Edits to a minibinder against a Lachnospiraceae HTH domain-containing protein

The target is an HTH domain-containing protein from Lachnospiraceae.

Target sequence: MKGKKYFRVLYMYDQMKAGKVVVTTDAINMFDVDRRTIQRDLNEIRCYLADRKVLDGTVTDMVVYDKSKGGYILKEVA

Starting binder sequence: MREELEKILAEMNAIAEQLADAAKKVHATSGAERAKYVAEFRRLYVELAQKLDRYAEIGGDLGITDEELDEIFQKLMKIVRRGQ

Folding the sequences together gives this model.
């Protein structure tokens, strides 16, 4: 479970896709990595989706930080 | 350190403008010419992502929050989306 980037990225994406909130400190503890590593993983997810949205136009989800929920969510953006 | 963050932010804004230009060309062309601009867009996007990682690295040491990083990314994407 811990340590592998592909698992961390897919897990966090799946959580957000299922409507759950990804909290950075929870992910740090779950995967036993530092904050920088989790921020890098999340940045890769957000950049991937943004790339697809701009070039493809069929991807409508983006990773957004939701202050009231204290974490990252997938949000449909036109 | 704050000066370095400002430099990186300026660089990211410049890349976002280039991304918008490349995206516009992608949507206005076809075939081999479109493929060229897609490749340019993706290369620039890799560079933007790397600078954002660098910004987050330095900014994290200085106490920049997840919310602040997201705000920066969202502003950059508003620039990029002008090319859609």
């Amino acid at each position: 479970m811990k340590g592998k980037k592909y698992f961390r990225v897919l897990y966090m994406y799946d959580q957000m896709k299922a409507g759950k909130v990804v909290v950075t400190t929870d992910a740090i503890n779950m995967f036993d990595v530092d904050r920088r590593t989790i921020q890098r993983d999340l940045n890769e997810i957000r950049c991937y989706l943004a790339d697809r949205k701009v070039l493809d136009g069929t991807v409508t989800d983006m990773v957004v930080y939701d202050k009231s929920k204290g974490g990252y969510i997938l949000k449909e953006v036109a | 350190m704050r000066e370095e963050l400002e430099k990186i932010l300026a660089e990211m804004n410049a890349i976002a403008e280039q991304l918008a230009d490349a995206a516009k060309k992608v949507h206005a062309t076809s075939g081999a010419e479109r493929a060229k601009y897609v490749a340019e867009f993706r290369r620039l996007y890799v560079e933007l992502a790397q600078k954002l990682d660098r910004y987050a690295e330095i900014g994290g040491d200085l106490g920049i929050t997840d919310e602040e990083l997201d705000e920066i990314f969202q502003k950059l994407m508003k620039i990029v989306r002008r090319g859609q």

None of these binders has been made or assayed, and all structures and effects on binding are computed predictions.

(1) The first candidate changes aspartate 66 to tyrosine in helix 3 of the starting binder, which is the parent until a candidate surpasses it. Asp66 hydrogen bonds to target Thr24, Gln39 and Tyr72, forms a salt bridge with Arg35, and lies against Tyr65 and Tyr72. Predicted affinity is lower, and the edit is dropped. Tyr66 cannot be placed reliably, so its contacts are unknown. A bulky neutral ring probably cannot replace a small carboxylate among so many polar partners.

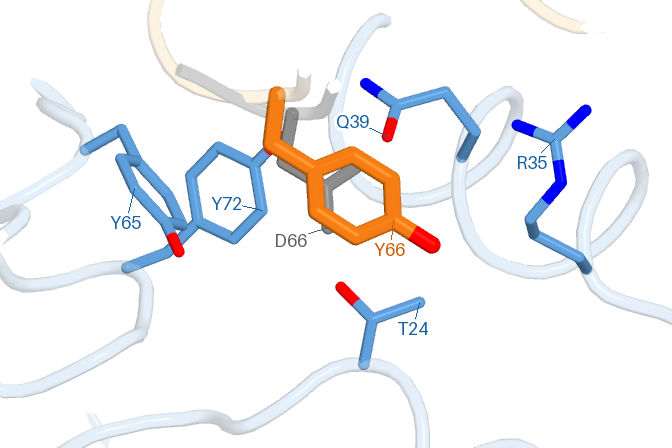
Aspartate 66 to tyrosine, with the old side chain in gray, the new one in orange, and target Thr24, Arg35, Gln39, Tyr65 and Tyr72 in blue. These views use one predicted model apiece and draw its polar contacts as dashes; the text counts only contacts that most of the models share.

(2) Arginine 34 to lysine alters a helix 2 residue that only grazes target Leu55. The candidate performs much like the parent in silico and is set aside. Lys34 has no lasting target contact, while binder Asp53 comes to rest against target Arg40. The edit keeps the positive charge and gives up only a marginal contact, which may be why it matters little.

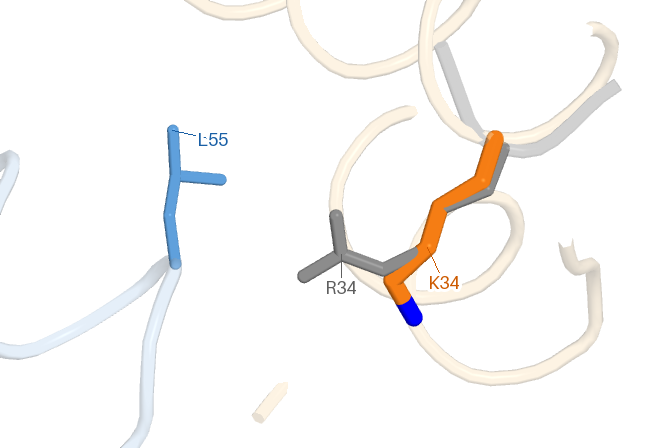
Arginine 34 to lysine, shown with target Leu55.

(3) Glutamine 50 to glutamate adds a negative charge at a helix 2 position with no persistent target contact. Predicted affinity is essentially unchanged, and the parent stays. Glu50 also finds no partner on the target, so its charge presumably has little to act on.

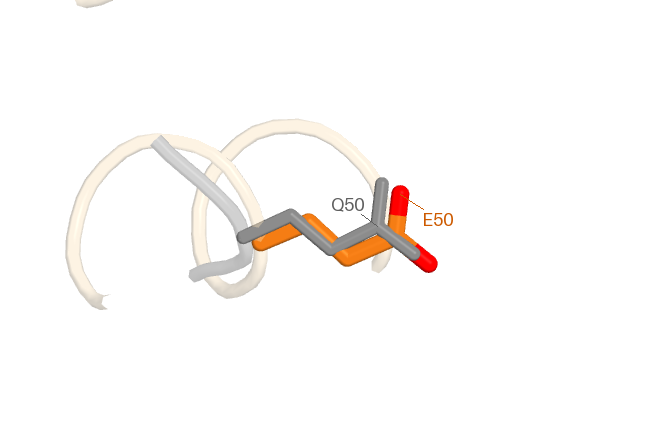
Glutamine 50 to glutamate, with no target residue near enough to show.

(4) In helix 1, histidine 27 to phenylalanine replaces a residue that hydrogen bonds to the backbone of target Val54. By the model, binding is about as likely as before, and the edit is not kept. Phe27 sits against Val54 instead. Binder Val38, Arg42 and Tyr45 gain packing with target Leu55, Asp51 and Ala50, respectively, while binder Val26 and Phe41 leave Leu55 and binder Asp66 loses its hydrogen bond to target Tyr72. These gains and losses appear to cancel.

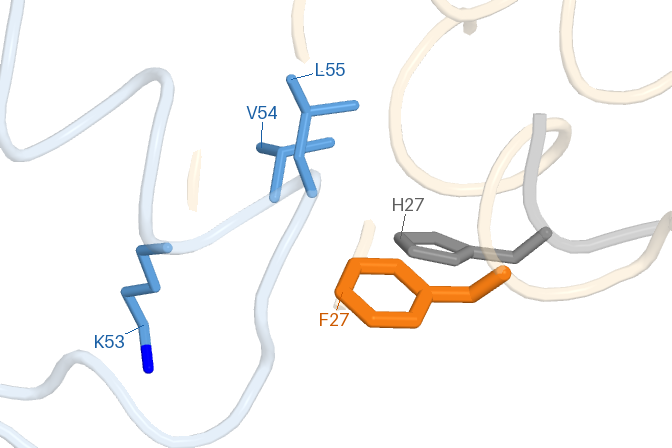
Histidine 27 to phenylalanine, beside target Lys53, Val54 and Leu55.

(5) Leucine 52 to valine shortens a helix 2 side chain that rests on target Asn43. The modelled interface holds about level, and Leu52 is retained. Val52 scarcely reaches Asn43, and the hydrogen bond from binder Asp66 to target Tyr72 is lost. Close packing against Asn43 seems to contribute little.

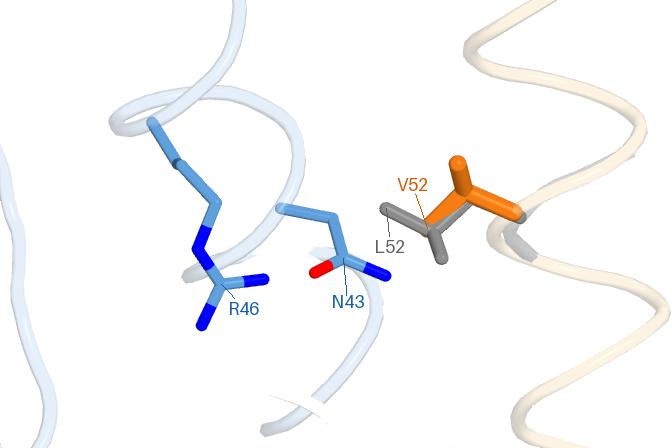
Leucine 52 to valine, with target Asn43 and Arg46.

(6) Arginine 42 to tyrosine edits a helix 2 residue that forms a salt bridge with target Asp51, touches Leu55 and lies near the like-charged Arg52. There is no clear change in predicted affinity, so the parent stands. Tyr42 leans on Asp51, and binder Met77 gains contact with target Ala50. Removing the charge ends both an attraction and a repulsion, plausibly an even trade.

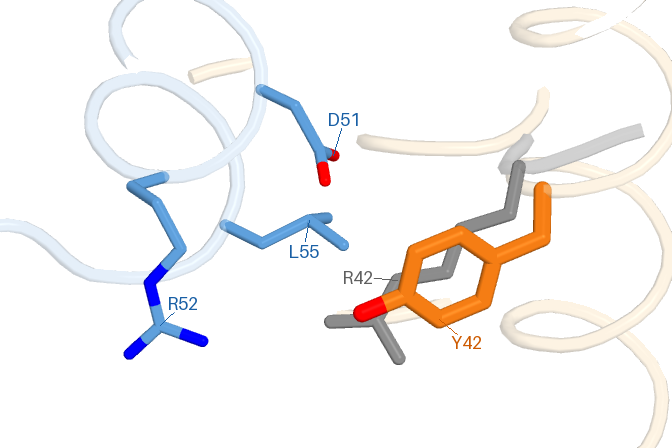
Arginine 42 to tyrosine, with target Asp51, Arg52 and Leu55.

(7) Glutamate 67 to lysine reverses a charge in helix 3, where binder Glu67 lies against target Tyr65 and Lys67 and forms a salt bridge with the latter. The candidate underperforms in silico and is discarded. The new lysine touches both residues, but the salt bridge is gone. Binder Asp53 gains packing with target Arg40, and binder Asp66 loses its hydrogen bond to target Tyr72. The likely cost is that two positive charges now meet where opposite charges paired.

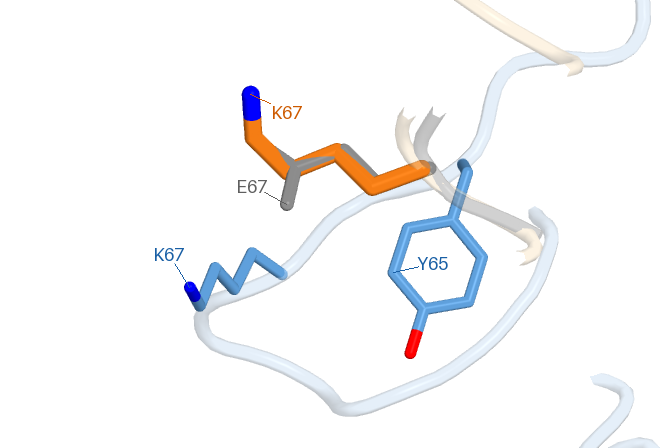
Binder glutamate 67 to lysine, with the target's Tyr65 and Lys67.

(8) Lysine 25 to leucine puts a hydrophobic side chain at a helix 1 site that does not consistently touch the target. Predicted affinity stays about the same, and the parent is retained. Leu25 makes no stable contact either, suggesting that this position has little part in recognition.

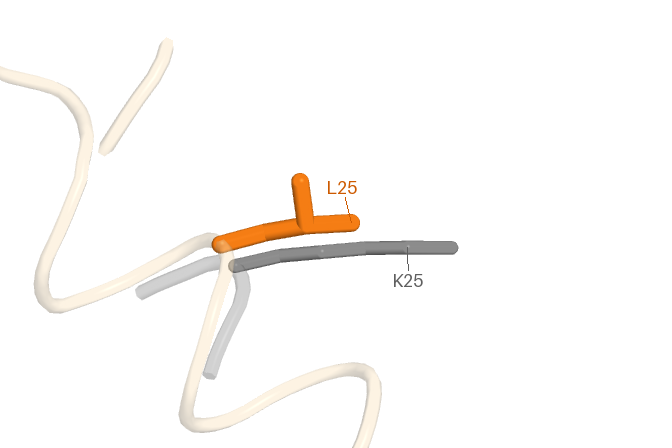
Lysine 25 to leucine, with no target residue within drawing range.

(9) Glutamate 57 to tryptophan replaces a helix 2 residue that lies along target Arg36 and forms a salt bridge with it. In silico the candidate roughly matches the parent, and it is not adopted. Trp57 keeps the packing with Arg36, while binder Asp53 trades its hydrogen bond to target Asn43 for a salt bridge with target Arg40. That new pair, together with the favorable contact an aromatic ring can make with arginine, may offset the lost charge.

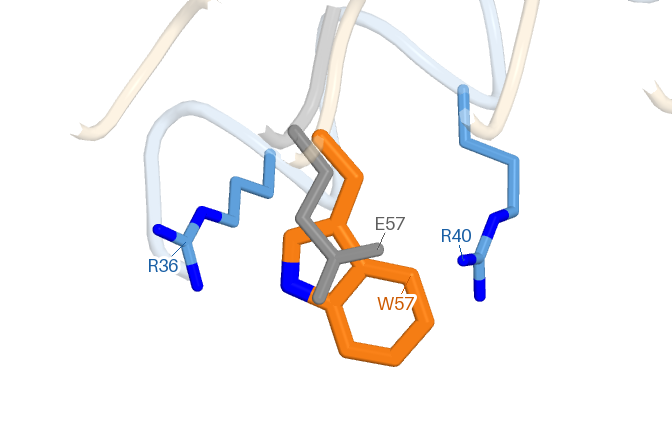
Glutamate 57 to tryptophan, with target Arg36 and Arg40.

(10) Glutamate 57 to tyrosine places a smaller ring at the same site, again replacing the acidic partner of target Arg36. The model finds binding neither more nor less likely, so Glu57 remains. Tyr57 rests on Arg36, binder Asp53 makes the same switch from target Asn43 to Arg40, and binder Met77 picks up target Ala50. The compensation proposed for tryptophan could apply here too.

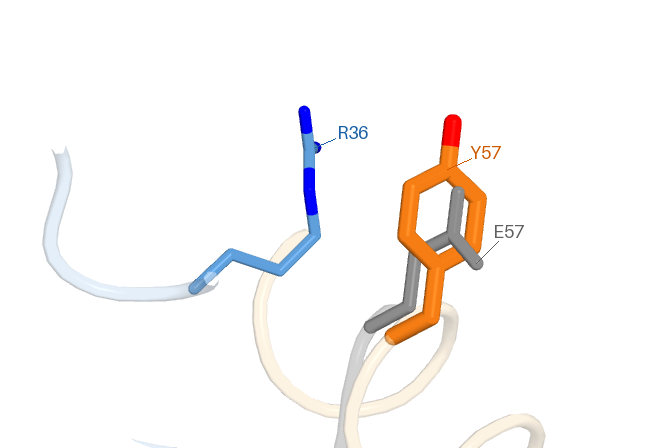
Glutamate 57 to tyrosine, next to target Arg36.

(11) Valine 38 to alanine trims a helix 2 residue in faint contact with target Leu55. The modelled interface improves, and this candidate becomes the parent. Ala38 now packs against Leu55, and binder Arg34 hydrogen bonds to that residue's backbone. Binder Val26, Phe41 and Arg42 release Leu55, with Val26 gaining target Val54 and Phe41 gaining target Ala50. The smaller side chain probably lets this stretch of target helix settle into a better fit.

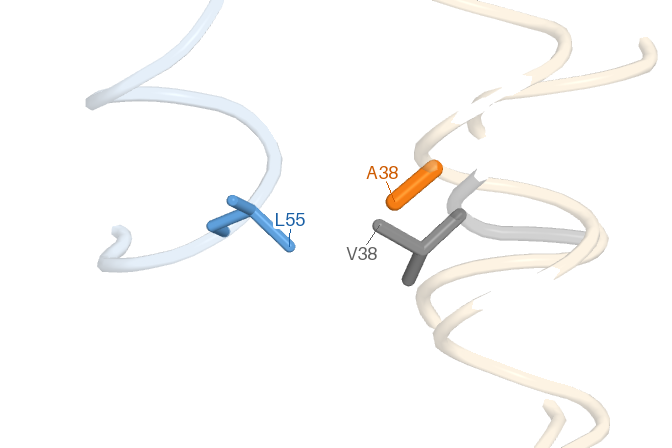
Valine 38 to alanine, shown with target Leu55.

(12) Glutamine 84 to asparagine shortens the binder's C-terminal side chain, which lies against target Lys53 in the new parent. Predicted affinity is comparable, and the edit is left out. Asn84 only brushes Lys53, while binder His27 gains packing with target Val54. The terminal contact seems to be a minor one.

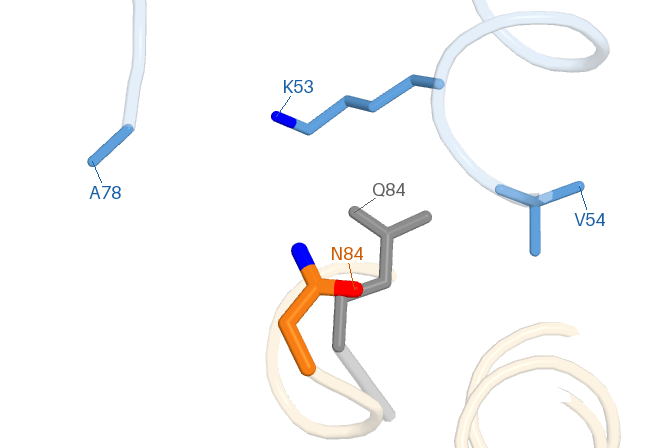
Glutamine 84 to asparagine, with target Lys53, Val54 and Ala78.

(13) Arginine 82 to lysine conserves the charge at a helix 3 position without a regular target partner. This candidate is more likely to bind, by the model, and becomes the parent, carrying both Ala38 and Lys82. Lys82 has no sustained target contact either, so the contacts do not explain the gain.

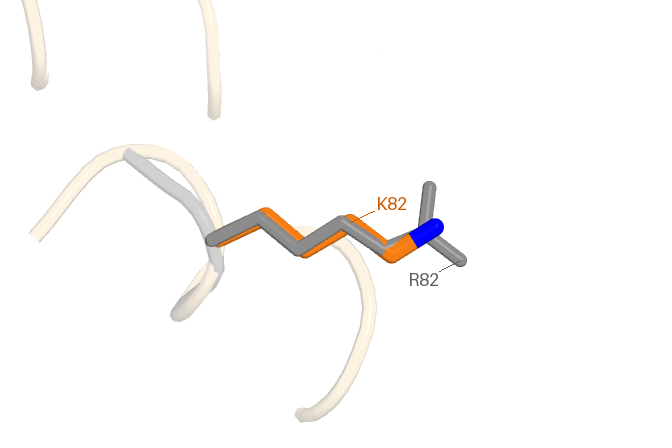
Arginine 82 to lysine, with no target residue close enough to appear.

(14) Glutamate 57 to glutamine substitutes a neutral amide for the acid that packs and pairs with target Arg36. Predicted affinity is much lower, and the edit is rejected. Gln57 still touches Arg36 but forms no salt bridge. Farther away, binder Ala38 loses target Leu55, binder Val26 shifts from target Val54 to Leu55, and binder Phe41 moves from target Ala50 to Asp51 and Leu55. Unlike tryptophan and tyrosine, glutamine brings neither a ring nor a new salt bridge elsewhere, which may leave the lost charge uncompensated. The comparison is imperfect because the aromatic edits have a different parent.

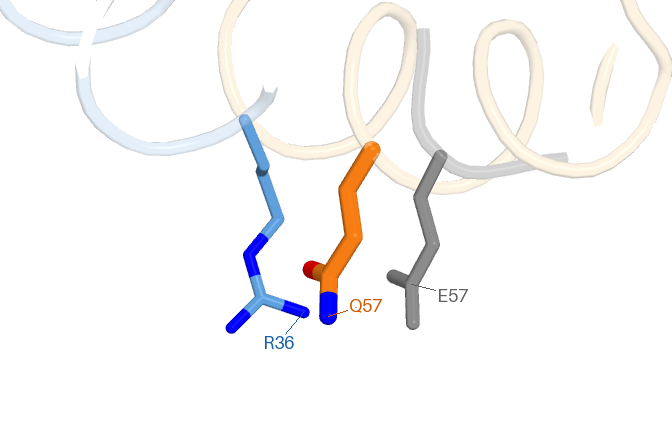
Glutamate 57 to glutamine, next to target Arg36.

(15) Leucine 52 to phenylalanine enlarges a side chain that only skims target Asn43 in this parent. The modelled interface deteriorates sharply, so Leu52 stays. Phe52 makes similarly slight contact with Asn43. Binder Asp53 gains a hydrogen bond to Asn43 but loses packing with target Arg40, and binder Phe41 and Tyr45 lose target Ala50 and Arg46, respectively. Since the smaller valine is tolerated in the starting binder, the ring's bulk may be disturbing how helix 2 sits.

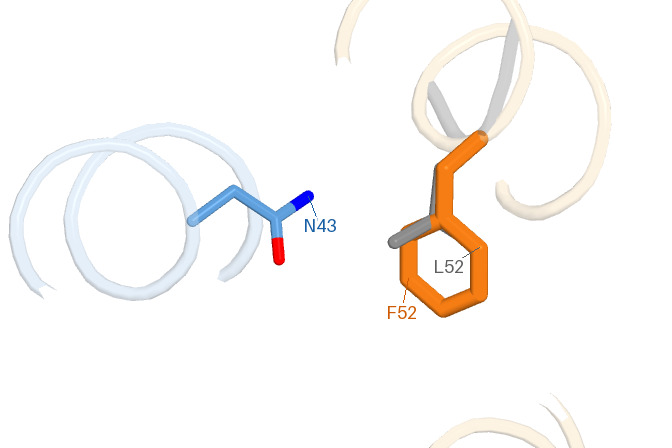
Leucine 52 to phenylalanine, with target Asn43.

(16) In helix 3, methionine 77 to isoleucine alters a residue nestled against target Met62. The model rates the candidate less likely to bind, and the parent is kept. Ile77 hardly reaches Met62, binder Phe73 also loses that residue, and binder Tyr45 loses target Arg46. A shorter, branched side chain apparently lacks the reach and flexibility that this nonpolar contact needs.

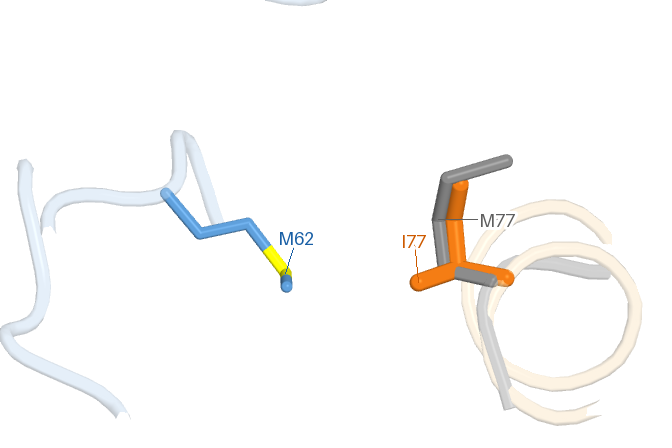
Methionine 77 to isoleucine, beside target Met62.

(17) Phenylalanine 73 to tryptophan expands a helix 3 ring that contacts target Arg46 and Met62. In silico the candidate underperforms the parent, and the edit is dropped. Trp73 keeps Arg46 but not Met62, and binder Tyr45 no longer packs with Arg46. The larger ring may fit poorly here and disturb the neighboring contact.

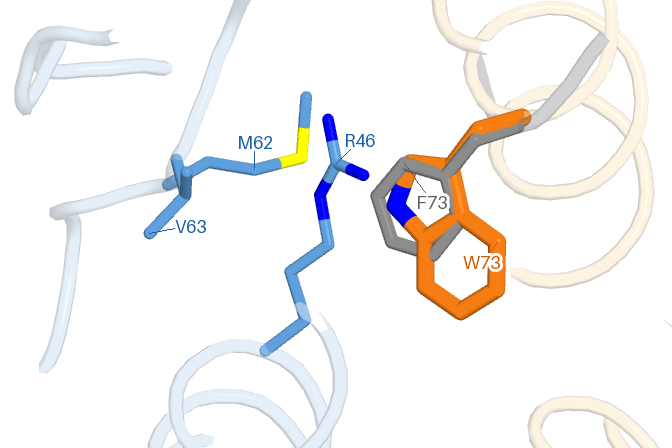
Phenylalanine 73 to tryptophan, with target Arg46, Met62 and Val63.

(18) Leucine 76 to proline changes a helix 3 residue that has no stable contact with the target. Predicted affinity is higher, and the edit is carried forward. Pro76 does not engage the target, but binder Ile64 gains a backbone hydrogen bond to target Arg35, and binder Leu69 now rests on target Gln39. Proline tends to bend or break helices, so it may act indirectly by repositioning the start of helix 3 and the preceding loop.

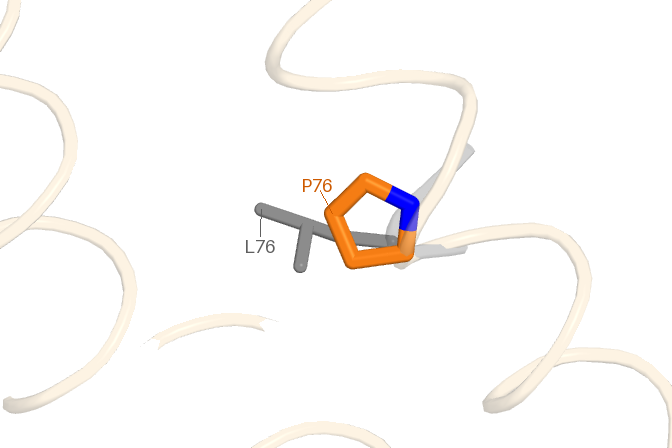
Leucine 76 to proline, with no target residue near enough to draw.

The best design combines valine 38 to alanine, arginine 82 to lysine and leucine 76 to proline. It outperforms the starting binder in silico by a wide margin, and its interface is predicted with confidence.

Final binder sequence: MREELEKILAEMNAIAEQLADAAKKVHATSGAERAKYAAEFRRLYVELAQKLDRYAEIGGDLGITDEELDEIFQKPMKIVRKGQ

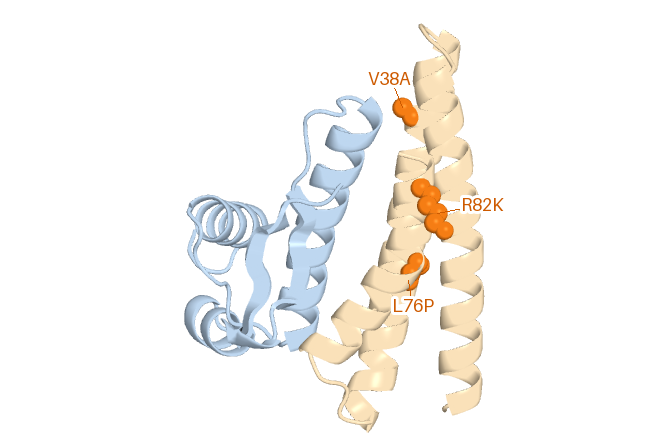
The final complex, with the target in pale blue, the binder in pale orange and the side chains that differ from the start as orange spheres.

The predictions favor a binder that meets this target's basic residues with acidic side chains. Binder Asp53 pairs with target Arg36 and Arg40, Glu57 with target Arg36, Asp66 with target Arg35, Glu67 with target Lys67, and Asp70 with target Arg46. Asp66 also hydrogen bonds to target Thr24 and Gln39. Tyrosine at 66, lysine at 67 and especially glutamine at 57 are disfavored, while aromatic residues at 57 only break even in the starting binder.

At the nonpolar contacts, the model favors closely matched sizes: a small alanine at binder position 38 against target Leu55, a flexible methionine at 77 against target Met62, and phenylalanine at 73 against target Arg46. Binder Phe41 and Tyr45, which no candidate varies, add aromatic packing along the target helix from Arg46 to Val54. The substitutions to avoid are tryptophan at 73, isoleucine at 77 and, most strongly, phenylalanine at 52. The edits tried at binder positions 25, 27, 34, 42, 50 and 84 make little predicted difference. Lys82 and Pro76 are favored without steadily touching the target, so their benefit is probably indirect and may be specific to this binder's fold.